Biochemist: A phenylalanine sits in a loop beside the helices of this site, on a DinB family protein from Peribacillus. We start with a 73-residue minibinder.

Target: MESVADLQKRWERHRHVLQEVLKKIDDEYLHFSPWDGGMPLSALVIHITVSFDLFLAKVQNNPFTSSAPMDAHSMDELRSYFNQATEKTLQSFQGLSAENLGMTIEINEMEDTGANWLSTAIDHEIHHKGQVFTYARIVGVDSLPFFITKP

Starting binder: MTILERARIEAERIRRKYQTGKMTKAELKEAAEELKKLEELTKGDPELSAMVSKLLSNVLGEINAKEMAFNGN

Predicted starting complex, target first:
């Protein structure tokens, strides 16, 4: 079973890659979507932060709160938001305990342990990270980082 | 009791319930509808209006985040 530190480290190794990918995407692609009705890039990136923080708040038995903008107006704004949201999430991890991981938590009318919910949250972020890599490839980024941070 | 005093009491009741972190999706949707009504009733009190709008934003944000996370988007 993963400890709090193990879960945080696994999440950080994926989140840091997303921070690097966002540096490589030009401003003209802020709202890029690969198909009609697909999430624009800005919405996808905001969703990544909001959904992870929802899971983390529920595992900690805290209310969900959001400071996410409805939309970003530039890639600089999106990157700044993403970095600030990441720091807030890191601070929230400091309140996460082994007891939280062992308790049964209900999210969206489903029950699981806190550890399993947080693992689900990480899996969900990895899923969307794959989408961000695909978006970046489609818009012409040619030097993407390795998919997980190096030791 | 004035309309604003009643609105404050109801908004604070919803806020307290929300702060438990345990509202179901159905309860969140009901709260959103009540908060929309309270947003109209509180326009005359900027501080109360700001609190109601922030709470509504959090409630709608949670509903949307759950729908996006659990519906395969």

Structural biologist: That is target F64. Every structure and binding effect we discuss is a prediction, not a measurement.

Biochemist: The first trial is E62->G. This glutamate, in the binder's third helix, rests on target L54 and F64 and forms a salt bridge with target K58. Is the variant predicted to be a stronger binder or a weaker one?

Structural biologist: Far weaker, with no reliable placement on the target. Glycine offers neither packing nor charge, and may loosen the helix.

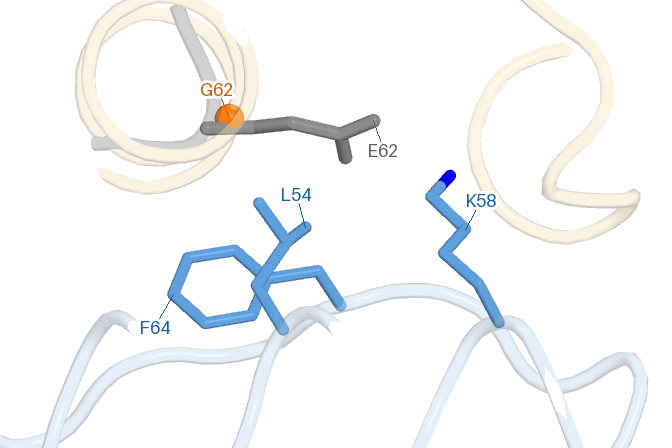
E62->G overlaid on the earlier pose by target L54, K58 and F64, with the old side chain gray, the new orange and target residues blue. Throughout, dashed lines are the polar contacts of just the one model drawn; the text goes by what most predictions agree on, which may be fewer bonds.

Biochemist: Binder Y18, in the first helix, lies against target P63 and F64 and hydrogen-bonds to the F64 backbone. Would Y18->F change predicted binding?

Structural biologist: Yes, it weakens greatly, and the binding mode becomes uncertain. Only the hydroxyl is removed, so its hydrogen bond probably matters.

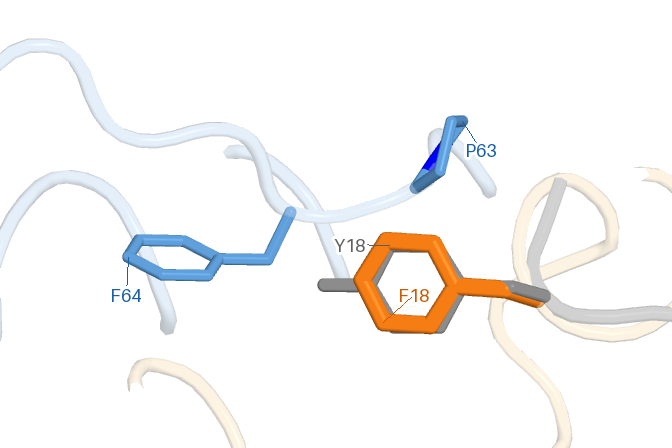
Y18->F overlaid on the earlier pose, near target P63 and F64.

Biochemist: Binder A65, in the third helix, grazes target H47, V50 and L54. Tell me whether A65->N models better or worse.

Structural biologist: Much worse, without a dependable pose. A larger, polar group may not fit this mostly greasy spot.

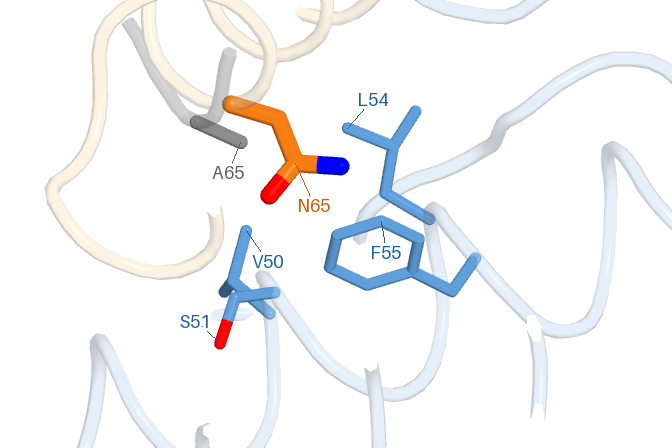
A65->N overlaid on the earlier pose, near target V50, S51, L54 and F55.

Biochemist: And A65->D, at that same lightly touching alanine: stronger or weaker?

Structural biologist: Predicted far weaker, again with no trustworthy pose. Crowding is plausible for both replacements, and burying a charge would add to the cost.

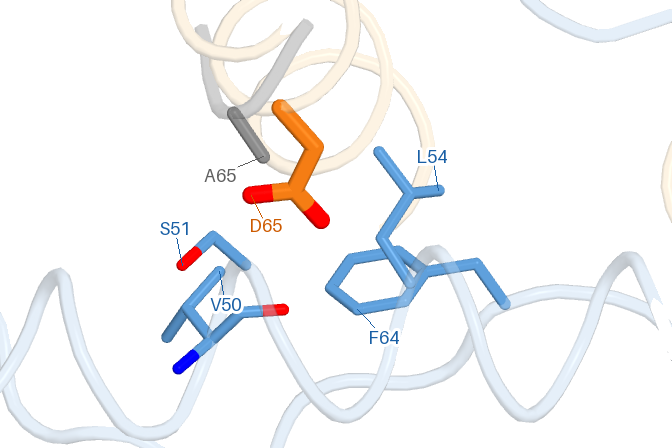
A65->D overlaid on the earlier pose, near target V50, S51, L54 and F64.

Biochemist: Would E62->I, replacing the glutamate that touches target L54, F64 and K58, make a difference?

Structural biologist: Yes, modelled binding falls sharply, and no convincing complex emerges. Isoleucine is hydrophobic enough to pack, but cannot pair with the lysine.

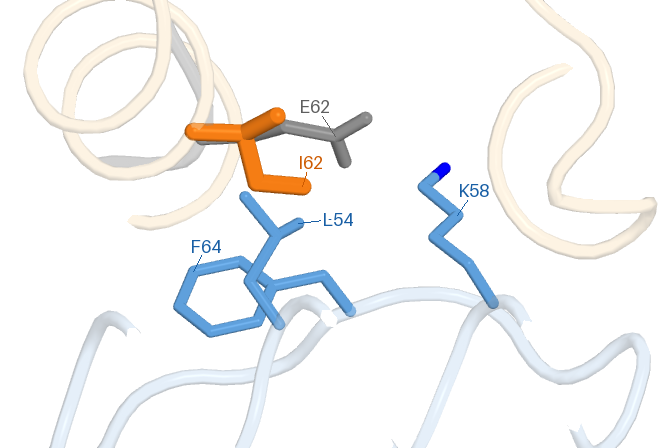
E62->I overlaid on the earlier pose, near target L54, K58 and F64.

Biochemist: E62->D shortens that salt-bridging side chain by one carbon. Better or worse?

Structural biologist: Much worse in the prediction, with the pose in doubt. Charge alone seems insufficient; glutamate's length may let it pack while reaching target K58.

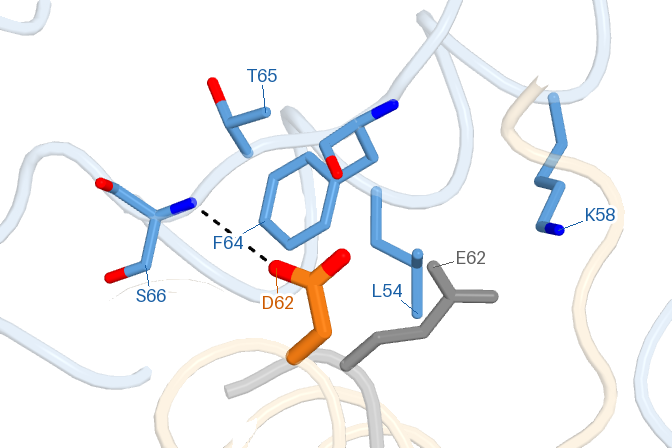
E62->D with target L54, K58, F64, T65 and S66.

Biochemist: Binder N58, in the third helix, leans on target T65 and hydrogen-bonds to the backbone of target S66. Does N58->Q give a stronger or weaker binder?

Structural biologist: A far weaker one, computationally, that cannot be placed with confidence. The longer side chain may hold its amide out of register with the loop.

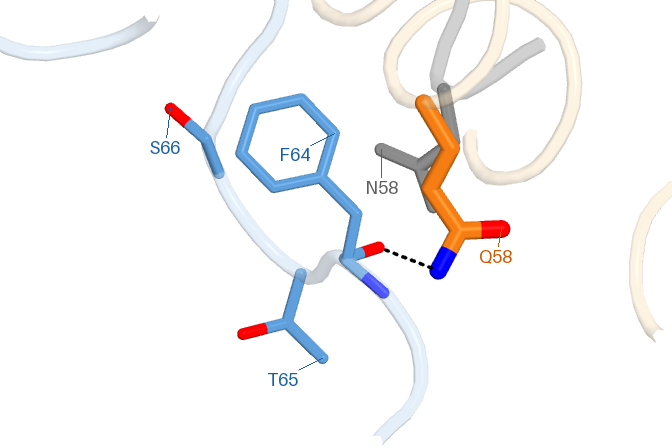
N58->Q with target F64, T65 and S66.

Biochemist: Would N58->D, at the same contact with target T65 and S66, alter binding?

Structural biologist: Yes, it is predicted to strengthen, and this becomes the working design. D58 still leans on T65 but lacks the S66 bond. Binder E62 gains a hydrogen bond to the target F64 backbone, and binder K66 moves away from the like-charged target K58, though some packing elsewhere goes. Keeping asparagine's length while adding charge may let the helix settle more favorably.

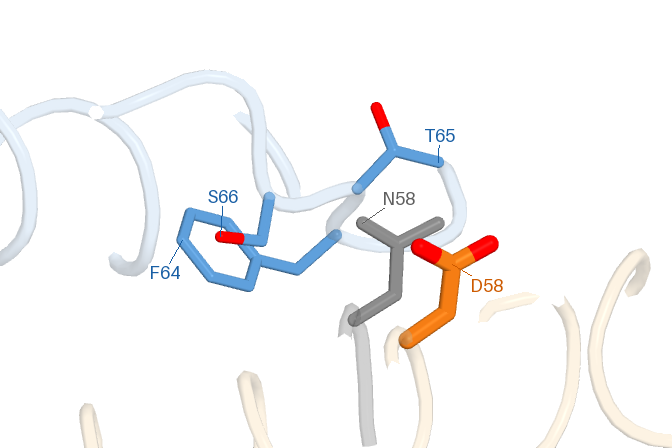
N58->D with target F64, T65 and S66.

Biochemist: Binder G21, in a loop, hydrogen-bonds through its backbone to target K58. Tell me how G21->T compares with the working design.

Structural biologist: Predicted binding is much worse, and the docking is unreliable. The turn may need a backbone shape that glycine adopts easily and branched threonine resists.

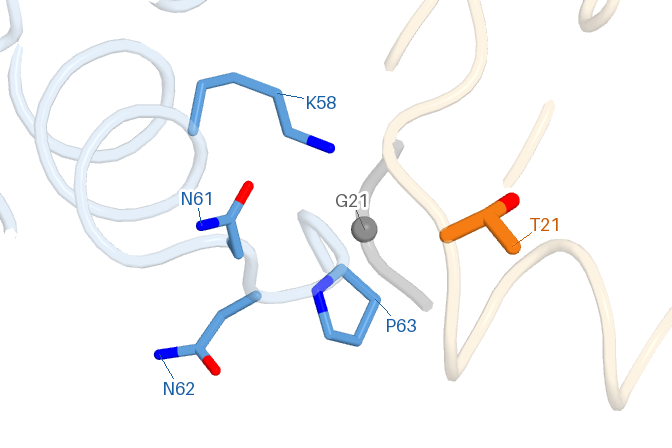
G21->T overlaid on the earlier pose, near target K58, N61, N62 and P63.

Biochemist: The binder's terminal N73 brushes target H127, H128 and Q131. Which describes N73->D, stronger or weaker?

Structural biologist: Weaker, as modelled. D73 only skims target M39, H127 and H128. Binder E62 loses its bond to the F64 backbone, and binder K66 approaches target K58 again, but such faint contacts at the tail leave the cause unclear.

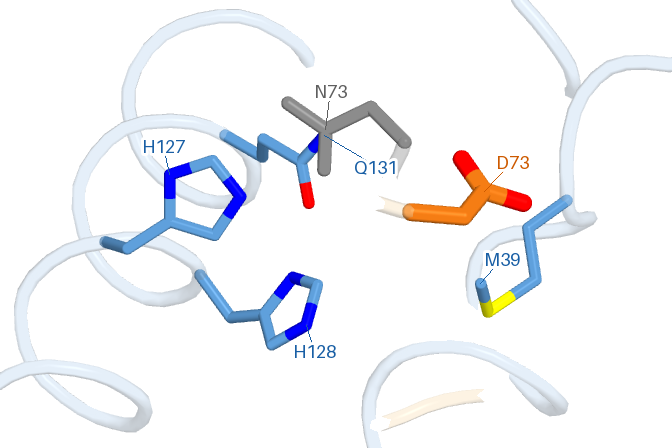
N73->D with target M39, H127, H128 and Q131.

Biochemist: In the working design, binder E62 has its packing, its salt bridge and that backbone bond. Would E62->Y bind any differently?

Structural biologist: Yes, more weakly by prediction. Tyrosine still lies on target L54 and F64 and hydrogen-bonds to target K58, but the backbone bond goes. A neutral hydrogen bond is probably a poor substitute for the charge pair.

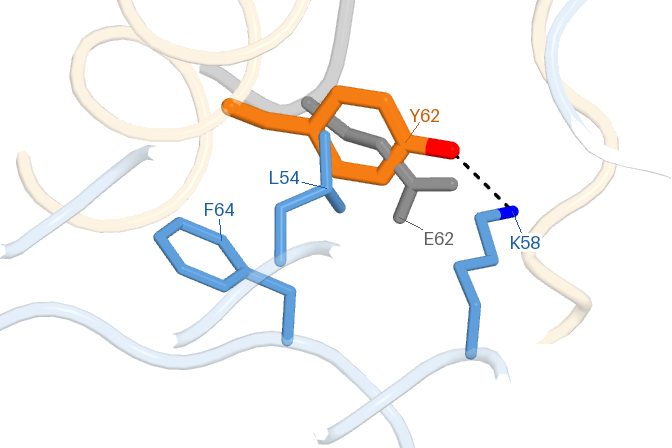
E62->Y with target L54, K58 and F64.

Biochemist: Does E62->V, giving up the same glutamate, come out better or worse?

Structural biologist: Far worse in the model, with no settled pose. Valine is short and uncharged, so it presumably leaves target K58 without its partner.

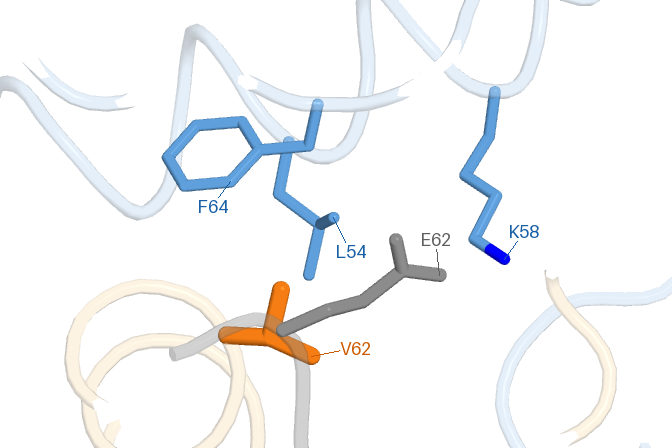
E62->V with target L54, K58 and F64.

Biochemist: Binder G61, within the third helix, makes only glancing contact with target F64. Is G61->T stronger or weaker?

Structural biologist: Stronger, the prediction says, so the working design is now N58->D/G61->T. Threonine nestles against F64, and binder K54 and D58 gain hydrogen bonds to target T65, although binder E62 loses its backbone bond. Filling the space beside the ring probably steadies the target loop.

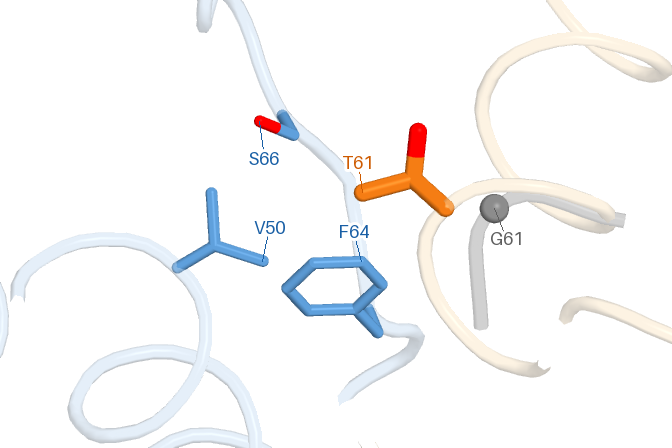
G61->T with target V50, F64 and S66.

Biochemist: With T61 in place, binder E62 still touches target L54 and F64 and pairs with target K58. Would E62->Y change binding here?

Structural biologist: Yes, it is expected to be far weaker. The ring rests on all those residues but makes no polar bond to K58, and binder K54 and D58 lose their bonds to target T65. Bulk apparently cannot replace the salt bridge.

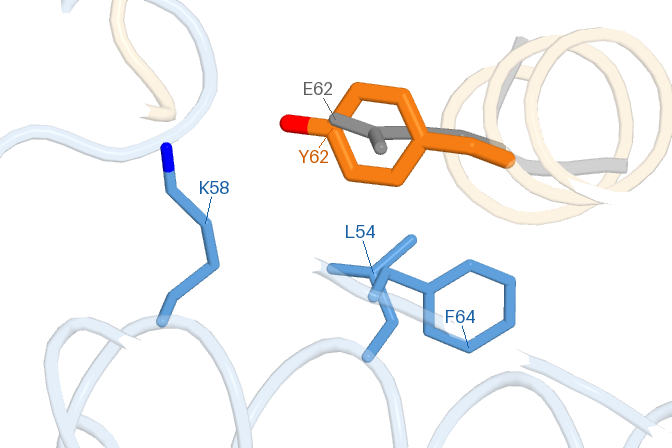
E62->Y in the T61 background, with target L54, K58 and F64.

Biochemist: Binder K66, in the third helix, lies on target L54, close to the positive target K58. Tell me whether K66->T is better or worse.

Structural biologist: Neither; predicted binding looks about equal, and the working design keeps its lysine. Threonine touches target N108 instead, and binder Y18 regains packing on target P63 and F64. Relief from repulsion may offset the lost L54 contact.

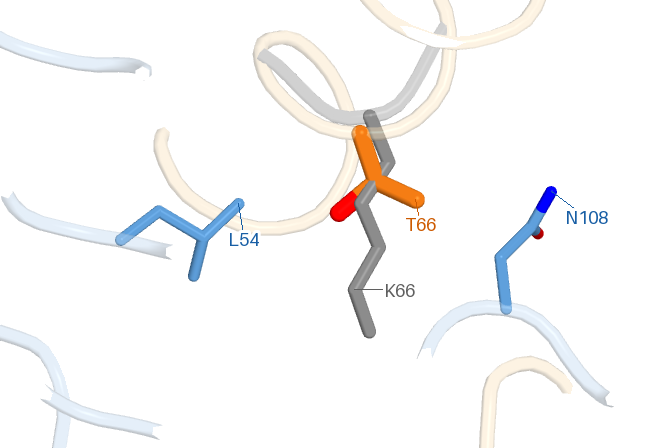
K66->T with target L54 and N108.

Biochemist: Binder A69, late in the third helix, sits against target H124. Is A69->I a stronger or weaker binder?

Structural biologist: Stronger, as computed, and it joins the working design. Isoleucine reaches target S51 and F55, while the backbone of binder N73 swaps a hydrogen bond to target H127 for bonds to H47 and H124. The larger hydrophobic group likely fills room that alanine leaves empty.

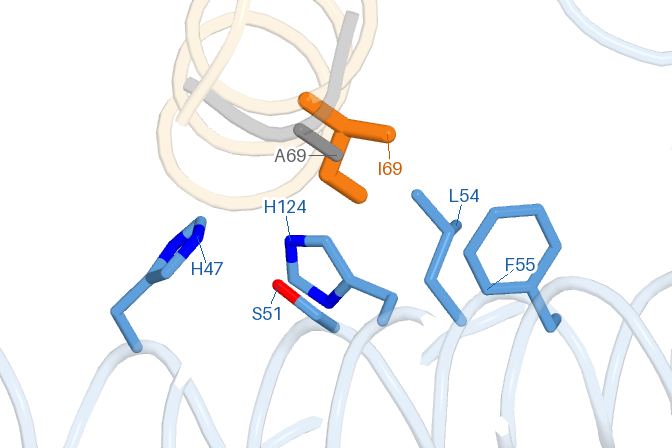
A69->I with target H47, S51, L54, F55 and H124.

Biochemist: In this background binder E62 retains its packing on target L54 and F64 and its salt bridge. Would E62->V shift binding?

Structural biologist: Yes, predicted binding drops steeply. Valine keeps the packing but loses the salt bridge, and the hydrogen bonds from binder K22, K25 and K54 to target N61, N108 and T65, respectively, disappear. The charge pair may help position the whole binder.

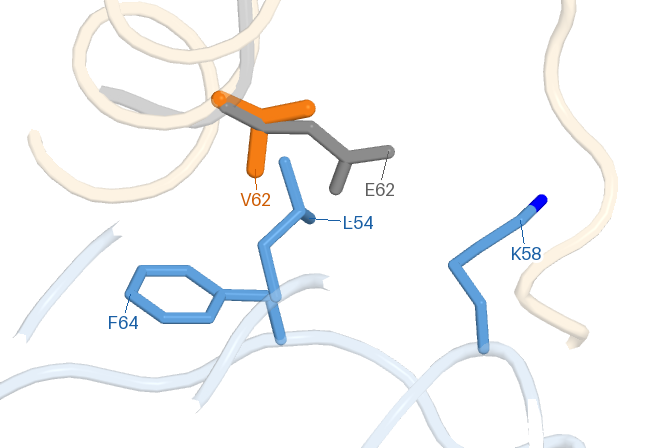
E62->V in the I69 background, with target L54, K58 and F64.

Biochemist: Which design is best overall?

Structural biologist: N58->D/G61->T/A69->I, predicted to bind far better than the start, with a confidently modelled interface.

Final binder: MTILERARIEAERIRRKYQTGKMTKAELKEAAEELKKLEELTKGDPELSAMVSKLLSDVLTEINAKEMIFNGN

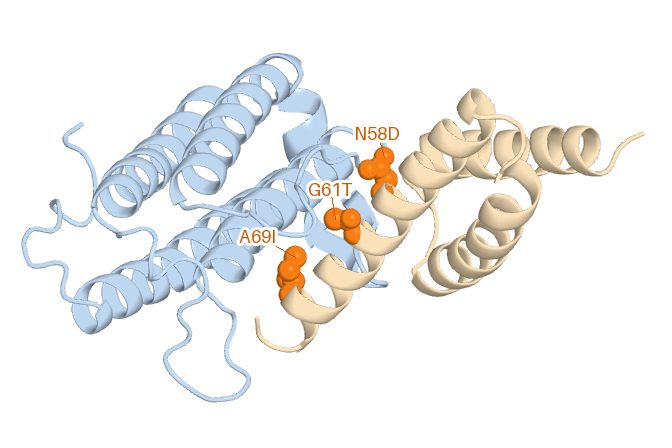
The final complex, with the target pale blue, the binder pale orange and side chains that differ from the start as orange spheres.

Biochemist: So what does this target want from a binder?

Structural biologist: The predictions favor close packing around target F64, held by well-placed polar bonds. On the binder, that means tyrosine at 18 to bond with the F64 backbone, threonine at 61 against the ring, and glutamate at 62, long enough to pack and still pair with target K58. They favor a short aspartate at 58, beside target T65 and S66, and hydrophobic isoleucine at 69, against target F55. Binder F70 also lies among target F55, I107, M110 and W117, though no trial tests it.

Position 66 accepts lysine or threonine. The predictions argue against every replacement tried at 62, removing the hydroxyl at 18, glutamine at 58, threonine for the loop glycine at 21, asparagine or aspartate for the small alanine at 65, and aspartate at 73.